The target is a Rap1a immunity protein domain-containing protein from Vibrio.

Target sequence, possibly a single domain: MMKKWIVLGLATLCSYSALASNQTTGGQLAIWCQAGPLSKPHNARLEGGCNGYLMGFIESHGFSQAQGNAALFCIPDSVSQTERVQTYIDFIKKNPEFKETSRIHAVTTALMRAYPCPVQKQMR

Starting nanobody binder, numbered sequentially rather than by an antibody scheme: QVQLQESGGGLVQAGGSLRLSCAVSGSVARIYPMGWYRQAPGKQREFVASIFINGITFYRDSVKGRFTISRDNAKNTVYLQMNSLKPEDTAVYYCNADIIRRDDEPRIFEYWGQGTQVTVSS

All structures and outcomes here come from computed models of the interface, not from measurements.

The binder's Met34, in CDR1, has no consistent contact with the target. Is M34L predicted to sacrifice binding strength?

Result: No, predicted strength is preserved. Leu34 makes no lasting contact either, which may explain the tolerance, although the binder's Arg30 gains a hydrogen bond to the backbone of target Cys117. The starting design remains the parent, the best design so far and the one to which each edit is applied.

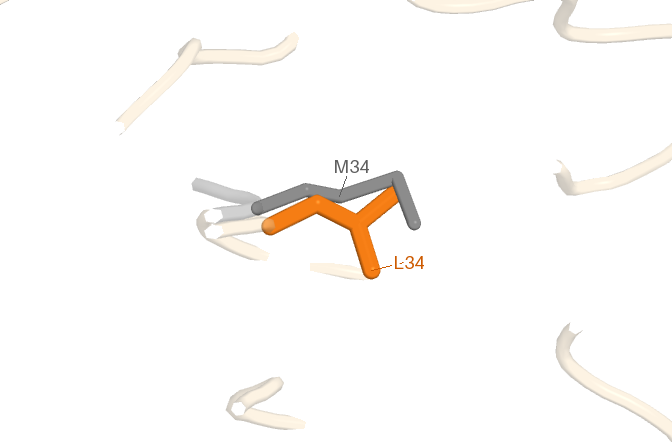
Close-up of M34L, with the old side chain gray and the new one orange; target residues, blue in close-ups, are too distant to appear here. These views use one predicted model apiece and draw its polar contacts as dashes; the text goes by what most predictions agree on, which may be fewer bonds.

In CDR2, the binder's Phe52 rests against His105, Thr108 and Met112 on a target helix. Does F52H weaken binding in the model?

Result: Yes, severely. The model cannot place this design on the target with confidence. Histidine is smaller and more polar than phenylalanine, so it probably covers this patch less well.

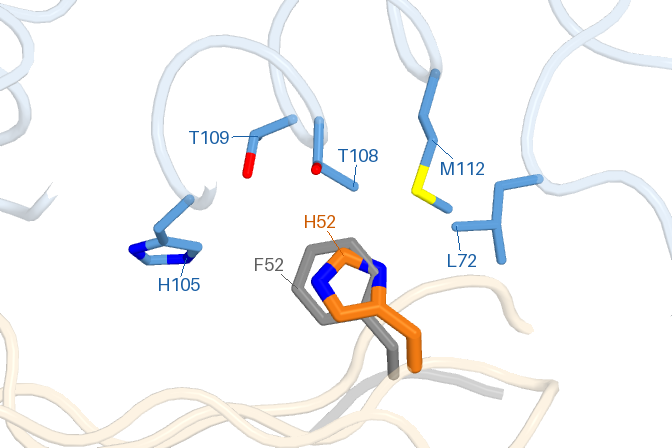
F52H beside target Leu72, His105, Thr108, Thr109 and Met112.

Tyrosine adds a hydroxyl to the same binder ring, which meets target His105, Thr108 and Met112. Does the F52Y design retain, exceed or fall short of the parent's predicted binding?

Result: It falls far short. No reliable arrangement of the complex emerges, so there are no new contacts to inspect. One possibility is that the site has neither room nor a hydrogen-bond partner for the hydroxyl. An aromatic ring alone does not appear to be enough.

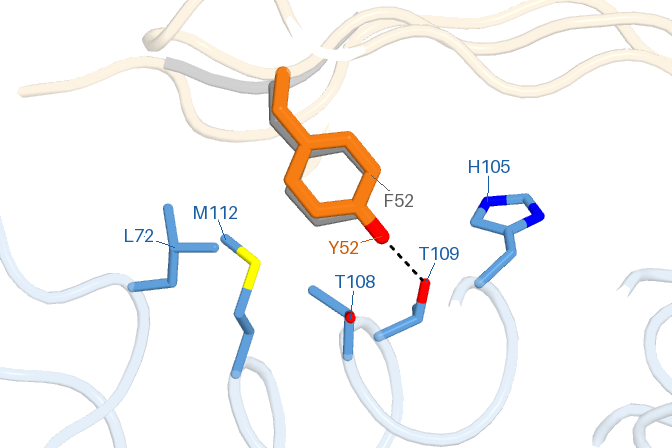
F52Y with target Leu72, His105, Thr108, Thr109 and Met112.

The binder's Arg30, in CDR1, hydrogen-bonds to the backbone of target Pro118 and lies against Val119. Does R30I cost us anything in modelled binding?

Result: Yes, some predicted binding is lost. Ile30 touches target Met123 instead. Elsewhere, binder Glu105 meets target Val119, while binder Ile108 leaves target Pro116. An isoleucine side chain cannot donate a hydrogen bond, and the new contacts apparently do not make up for the losses.

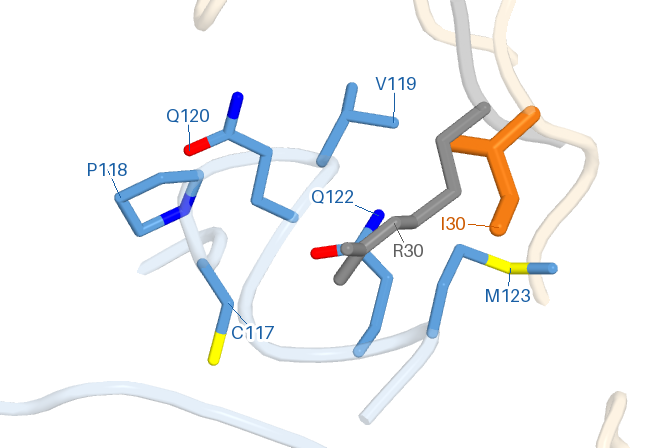
R30I and the target stretch from Cys117 to Met123.

The binder's Ser50, in CDR2, forms a hydrogen bond with target His105. Is S50G expected to sacrifice binding strength?

Result: Yes, a great deal of predicted strength is sacrificed, and the binder's placement becomes uncertain. Glycine removes the hydroxyl and gives the backbone more freedom, either of which could unsettle the fit around target His105.

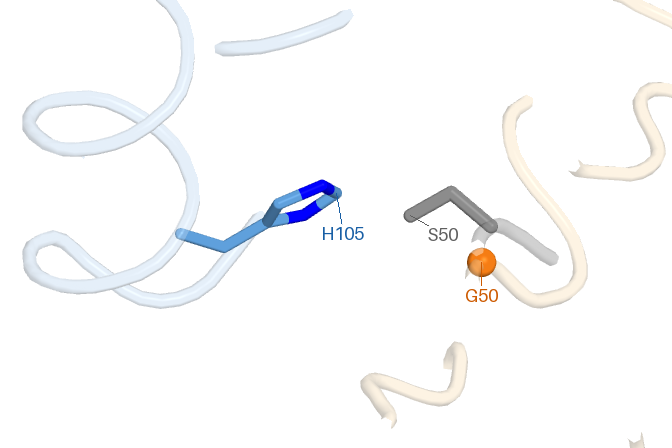
S50G next to target His105.

The binder's Tyr32, in CDR1, sits against target Met112 and Pro116 and hydrogen-bonds to the backbone of Cys117. Does Y32M weaken predicted binding?

Result: No, it strengthens it in the model, and Y32M is carried forward into the parent. Met32 keeps only the contact with target Met112, while binder Arg30 now bonds to the Cys117 backbone. A flexible, nonpolar methionine may fit Met112 more comfortably, with the arginine taking over the polar role.

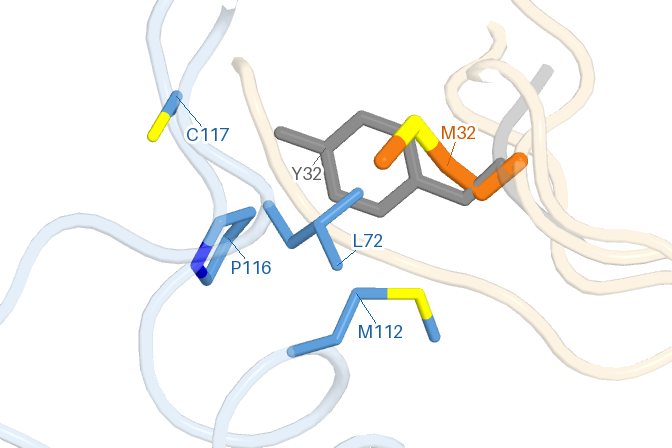
Y32M among target Leu72, Met112, Pro116 and Cys117.

In CDR3, the binder's Glu105 has no regular partner on the target. Does the E105P design retain, exceed or fall short of the parent's computed binding?

Result: It falls short. Pro105 only grazes target Val119. Binder Pro106 gains contact with target Pro116, and binder Ile108 with target Met112, but Arg30 loses its bond to the target's Cys117 backbone. Proline restricts the backbone and may hold the loop in a less suitable shape despite the added contacts.

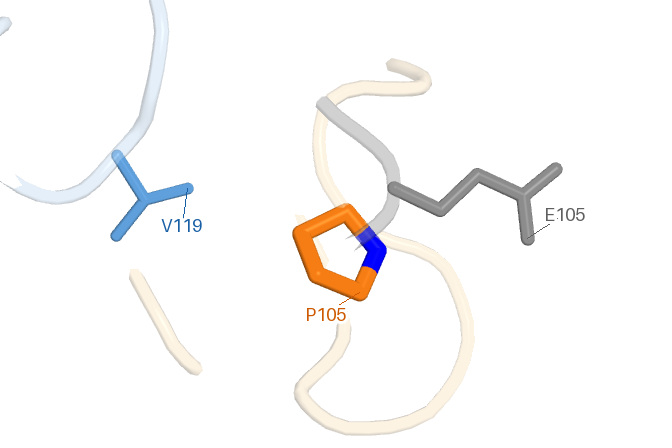
E105P near target Val119.

The binder's Phe58, in CDR2, leans on target His105. Does F58S cost us any predicted binding?

Result: Yes, the predicted loss is large, and the model no longer settles on a trustworthy complex. Serine is small and polar, so it probably cannot replace the broad surface that the ring offers the histidine.

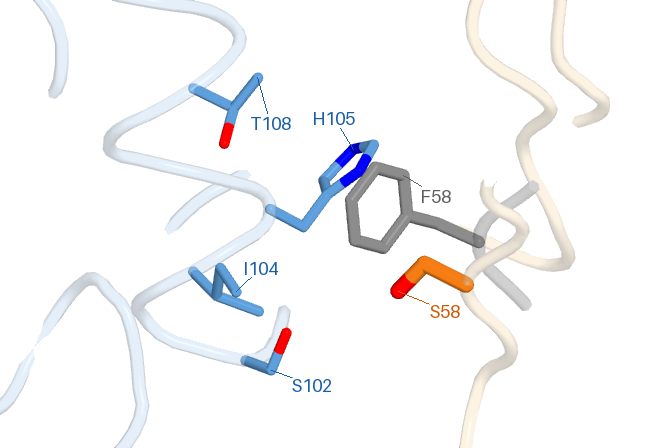
F58S with target Ser102, Ile104, His105 and Thr108.

The binder's Ile108, in CDR3, makes a nonpolar contact with target Pro116. Does I108S sacrifice binding strength in the model?

Result: Yes, modelled strength drops sharply. Ser108 merely brushes target Met112, Arg113 and Pro116. The likely reason is that a short, polar side chain leaves a gap where the isoleucine covered nonpolar surface.

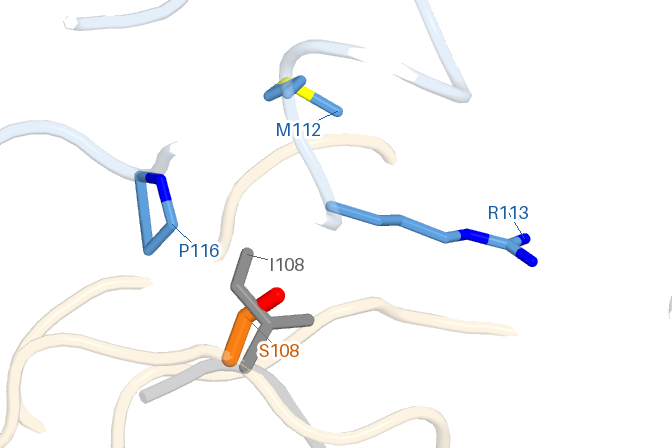
I108S facing target Met112, Arg113 and Pro116.

Nearby in CDR3, the binder's Pro106 lies against target Pro118. Is P106F predicted to weaken binding?

Result: Yes, it is. Phe106 still meets Pro118, but the larger ring finds no further partner. Binder Arg30 moves its hydrogen bond from the backbone of target Cys117 to that of Val119 and touches Gln122, while binder Glu105 also reaches Val119. These shifts suggest that the bulk is accommodated at some cost to the surrounding fit.

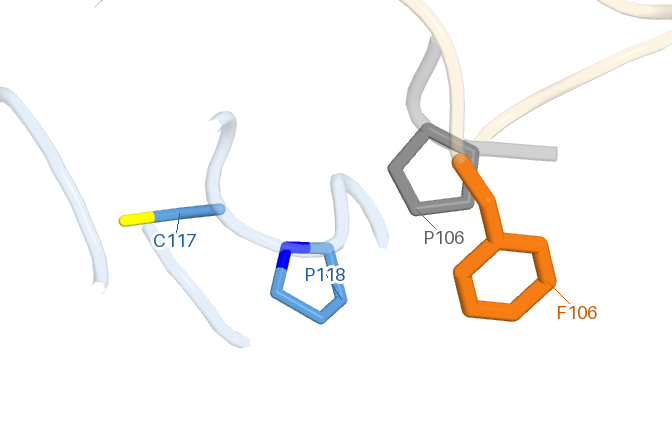
P106F beside target Cys117 and Pro118.

The binder's Glu110, in CDR3, forms a salt bridge with target Arg113. Does the E110V design retain, exceed or fall short of the parent's predicted binding?

Result: It exceeds it, and the parent now carries Y32M and E110V. Val110 rests against Arg113, and binder Arg30 loses its bond to the backbone of target Cys117. Arginine has a nonpolar stem that valine can cover. Binder Asp98 also pairs with Arg113, so the glutamate's charge may have been dispensable.

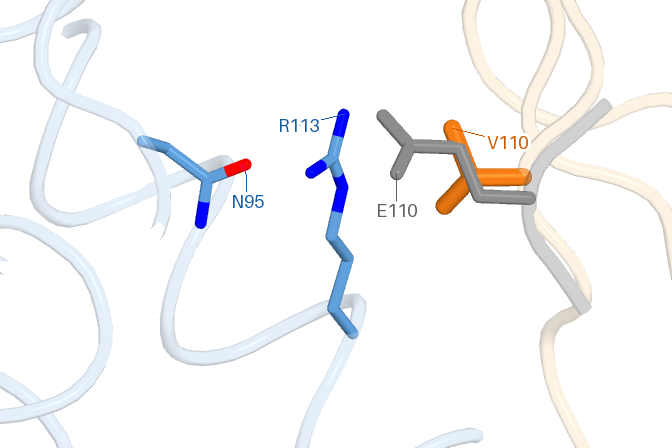
E110V with target Asn95 and Arg113.

In this parent, the binder's Phe58 still contacts target His105. Does F58V, which keeps the position nonpolar, cost us anything in computed binding?

Result: Yes, much of the predicted binding is lost, and no dependable binding position is found. Since valine and serine both fare badly, the size and flat face of the ring probably matter, beyond its nonpolar character.

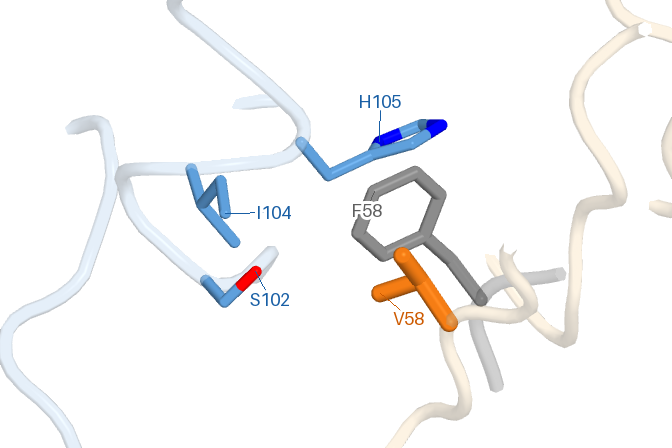
F58V near target Ser102, Ile104 and His105.

The binder's Pro33, in CDR1, touches target Met112. Is P33L predicted to sacrifice binding strength?

Result: No, predicted strength improves greatly, and P33L joins Y32M and E110V in the parent. Leu33 keeps the Met112 contact and also reaches target Thr109. Binder Arg30 gains a hydrogen bond to target Gln122, while binder Ile100 leaves target Val119. Leucine plausibly fills space along the helix that proline could not, and a freer backbone may help too.

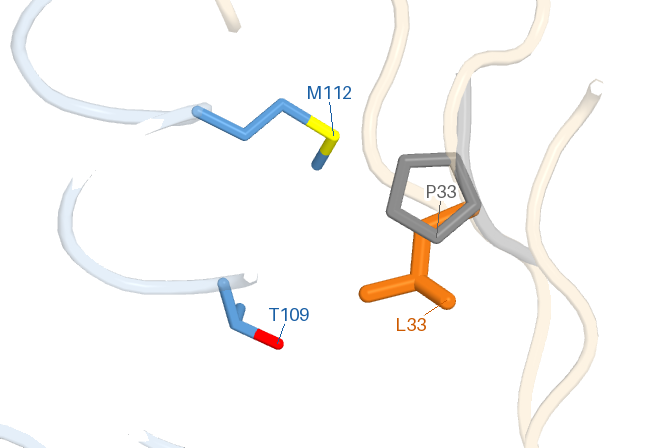
P33L alongside target Thr109 and Met112.

Back in CDR2, the binder's Phe52 continues to span target His105, Thr108 and Met112. Does F52P weaken modelled binding?

Result: Yes, by a wide margin. Pro52 keeps only Met112, and binder Leu33 and Asp98 both lose their contact with that residue. Binder Tyr37 now touches target Phe98, and binder Phe58 touches target Thr108, without offsetting the loss. Taken with the histidine and tyrosine designs, this suggests a site that needs both the shape and the nonpolar character of phenylalanine.

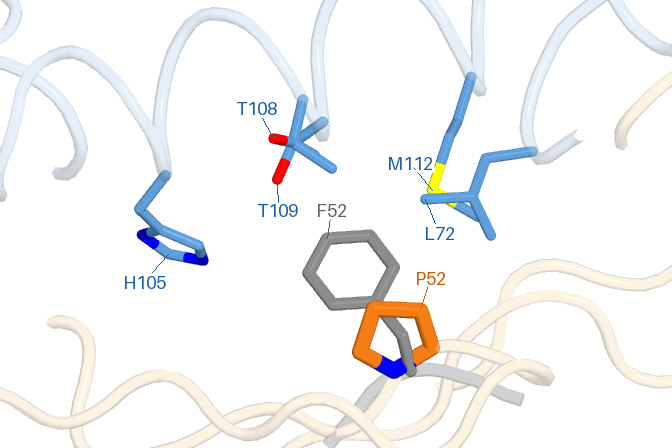
F52P among target Leu72, His105, Thr108, Thr109 and Met112.

The binder's Ile108 now lies against target Arg113 and Pro116. Does the I108L design retain, exceed or fall short of the parent's expected binding?

Result: It retains it, and the parent stays unchanged. Leu108 contacts target Met112 and Arg113, while binder Arg30 loses its bond to target Gln122. Given the heavy penalty for serine, nonpolar bulk seems to matter more here than exact branching.

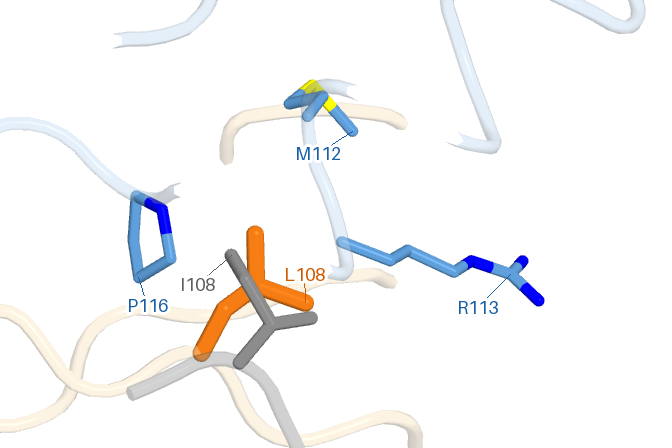
I108L with target Met112, Arg113 and Pro116.

The binder's Arg107, in CDR3, makes only glancing contact with target Pro116. Does R107S cost us any binding in the prediction?

Result: There is no clear cost; predicted binding holds, though the edit is not carried forward. Ser107 skims Pro116 in the same way, and binder Arg30 again loses its bond to target Gln122. Neither length nor charge at position 107 appears to contribute much.

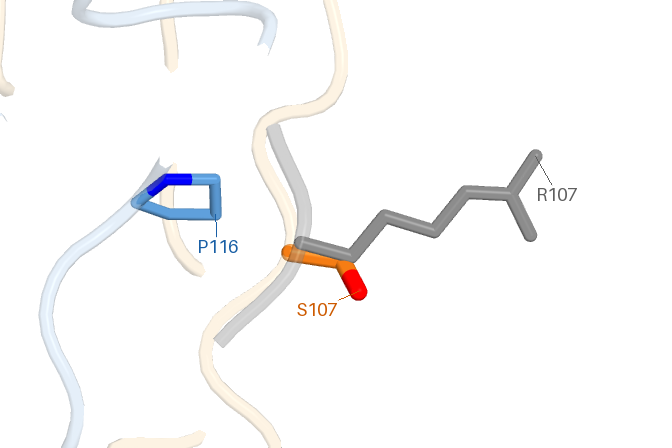
R107S near target Pro116.

The binder's Pro106 sits against target Cys117 and Pro118 in this parent. Does P106N sacrifice computed binding strength?

Result: No, predicted strength is about the same, and the parent is kept. Asn106 lightly brushes target Pro116 and Pro118. Binder Ile100 regains target Val119, and binder Arg30 gives up its bond to target Gln122. The proline's contacts seem dispensable, so the earlier penalty for phenylalanine more likely reflects its bulk.

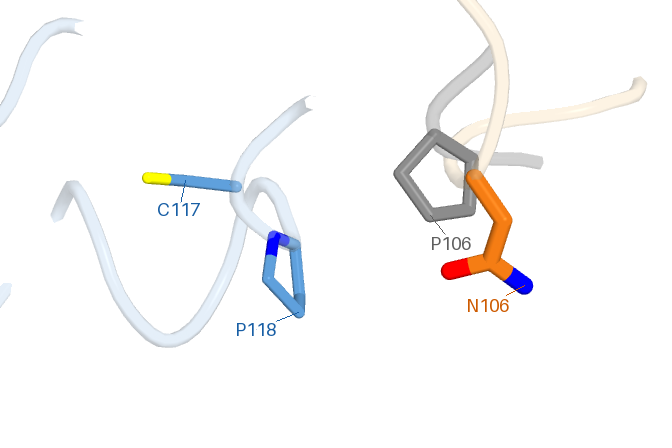
P106N beside target Cys117 and Pro118.

The best design overall carries Y32M, P33L and E110V, and is predicted to bind far better than the starting nanobody, with a confidently modelled interface.

Its sequence is: QVQLQESGGGLVQAGGSLRLSCAVSGSVARIMLMGWYRQAPGKQREFVASIFINGITFYRDSVKGRFTISRDNAKNTVYLQMNSLKPEDTAVYYCNADIIRRDDEPRIFVYWGQGTQVTVSS

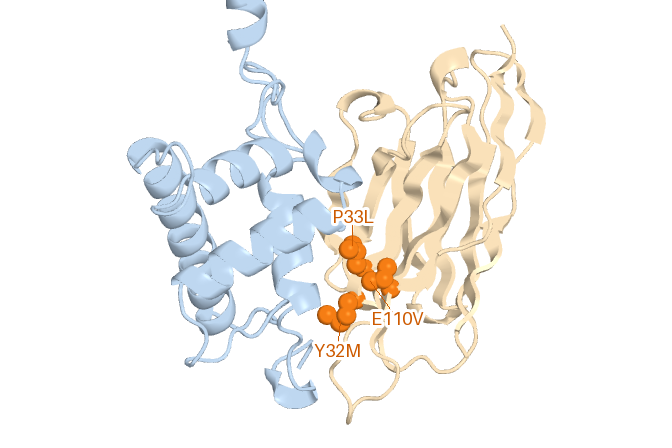
The whole final complex, with the target pale blue, the binder pale orange and the side chains changed by Y32M, P33L and E110V as orange spheres.

The predictions favor a binder that covers the target's helical face from Ile104 to Arg113 with well-fitted, mostly nonpolar side chains. In CDR2, that means phenylalanine at 52 across target His105, Thr108 and Met112, phenylalanine at 58 against Ile104 and His105, and serine at 50 to hydrogen-bond with His105. In CDR1, they favor methionine at 32 and especially leucine at 33, both meeting target Met112. In CDR3, they favor isoleucine or leucine at 108, and valine at 110 against target Arg113, with binder Asp98 supplying the salt bridge.

Around this core, arginine is preferred to isoleucine at binder position 30, although its hydrogen-bond partner varies. Framework Arg45 and Arg60 pair with target Glu97 and Glu100 in the final model, but no edit tests their importance. Binder positions 34, 106 and 107 tolerate leucine, asparagine and serine respectively, without clear gain. The predictions argue against replacing the binder's Phe52, shrinking Phe58, removing the Ser50 hydroxyl, making position 108 small and polar, or placing proline at 105 or a bulky ring at 106.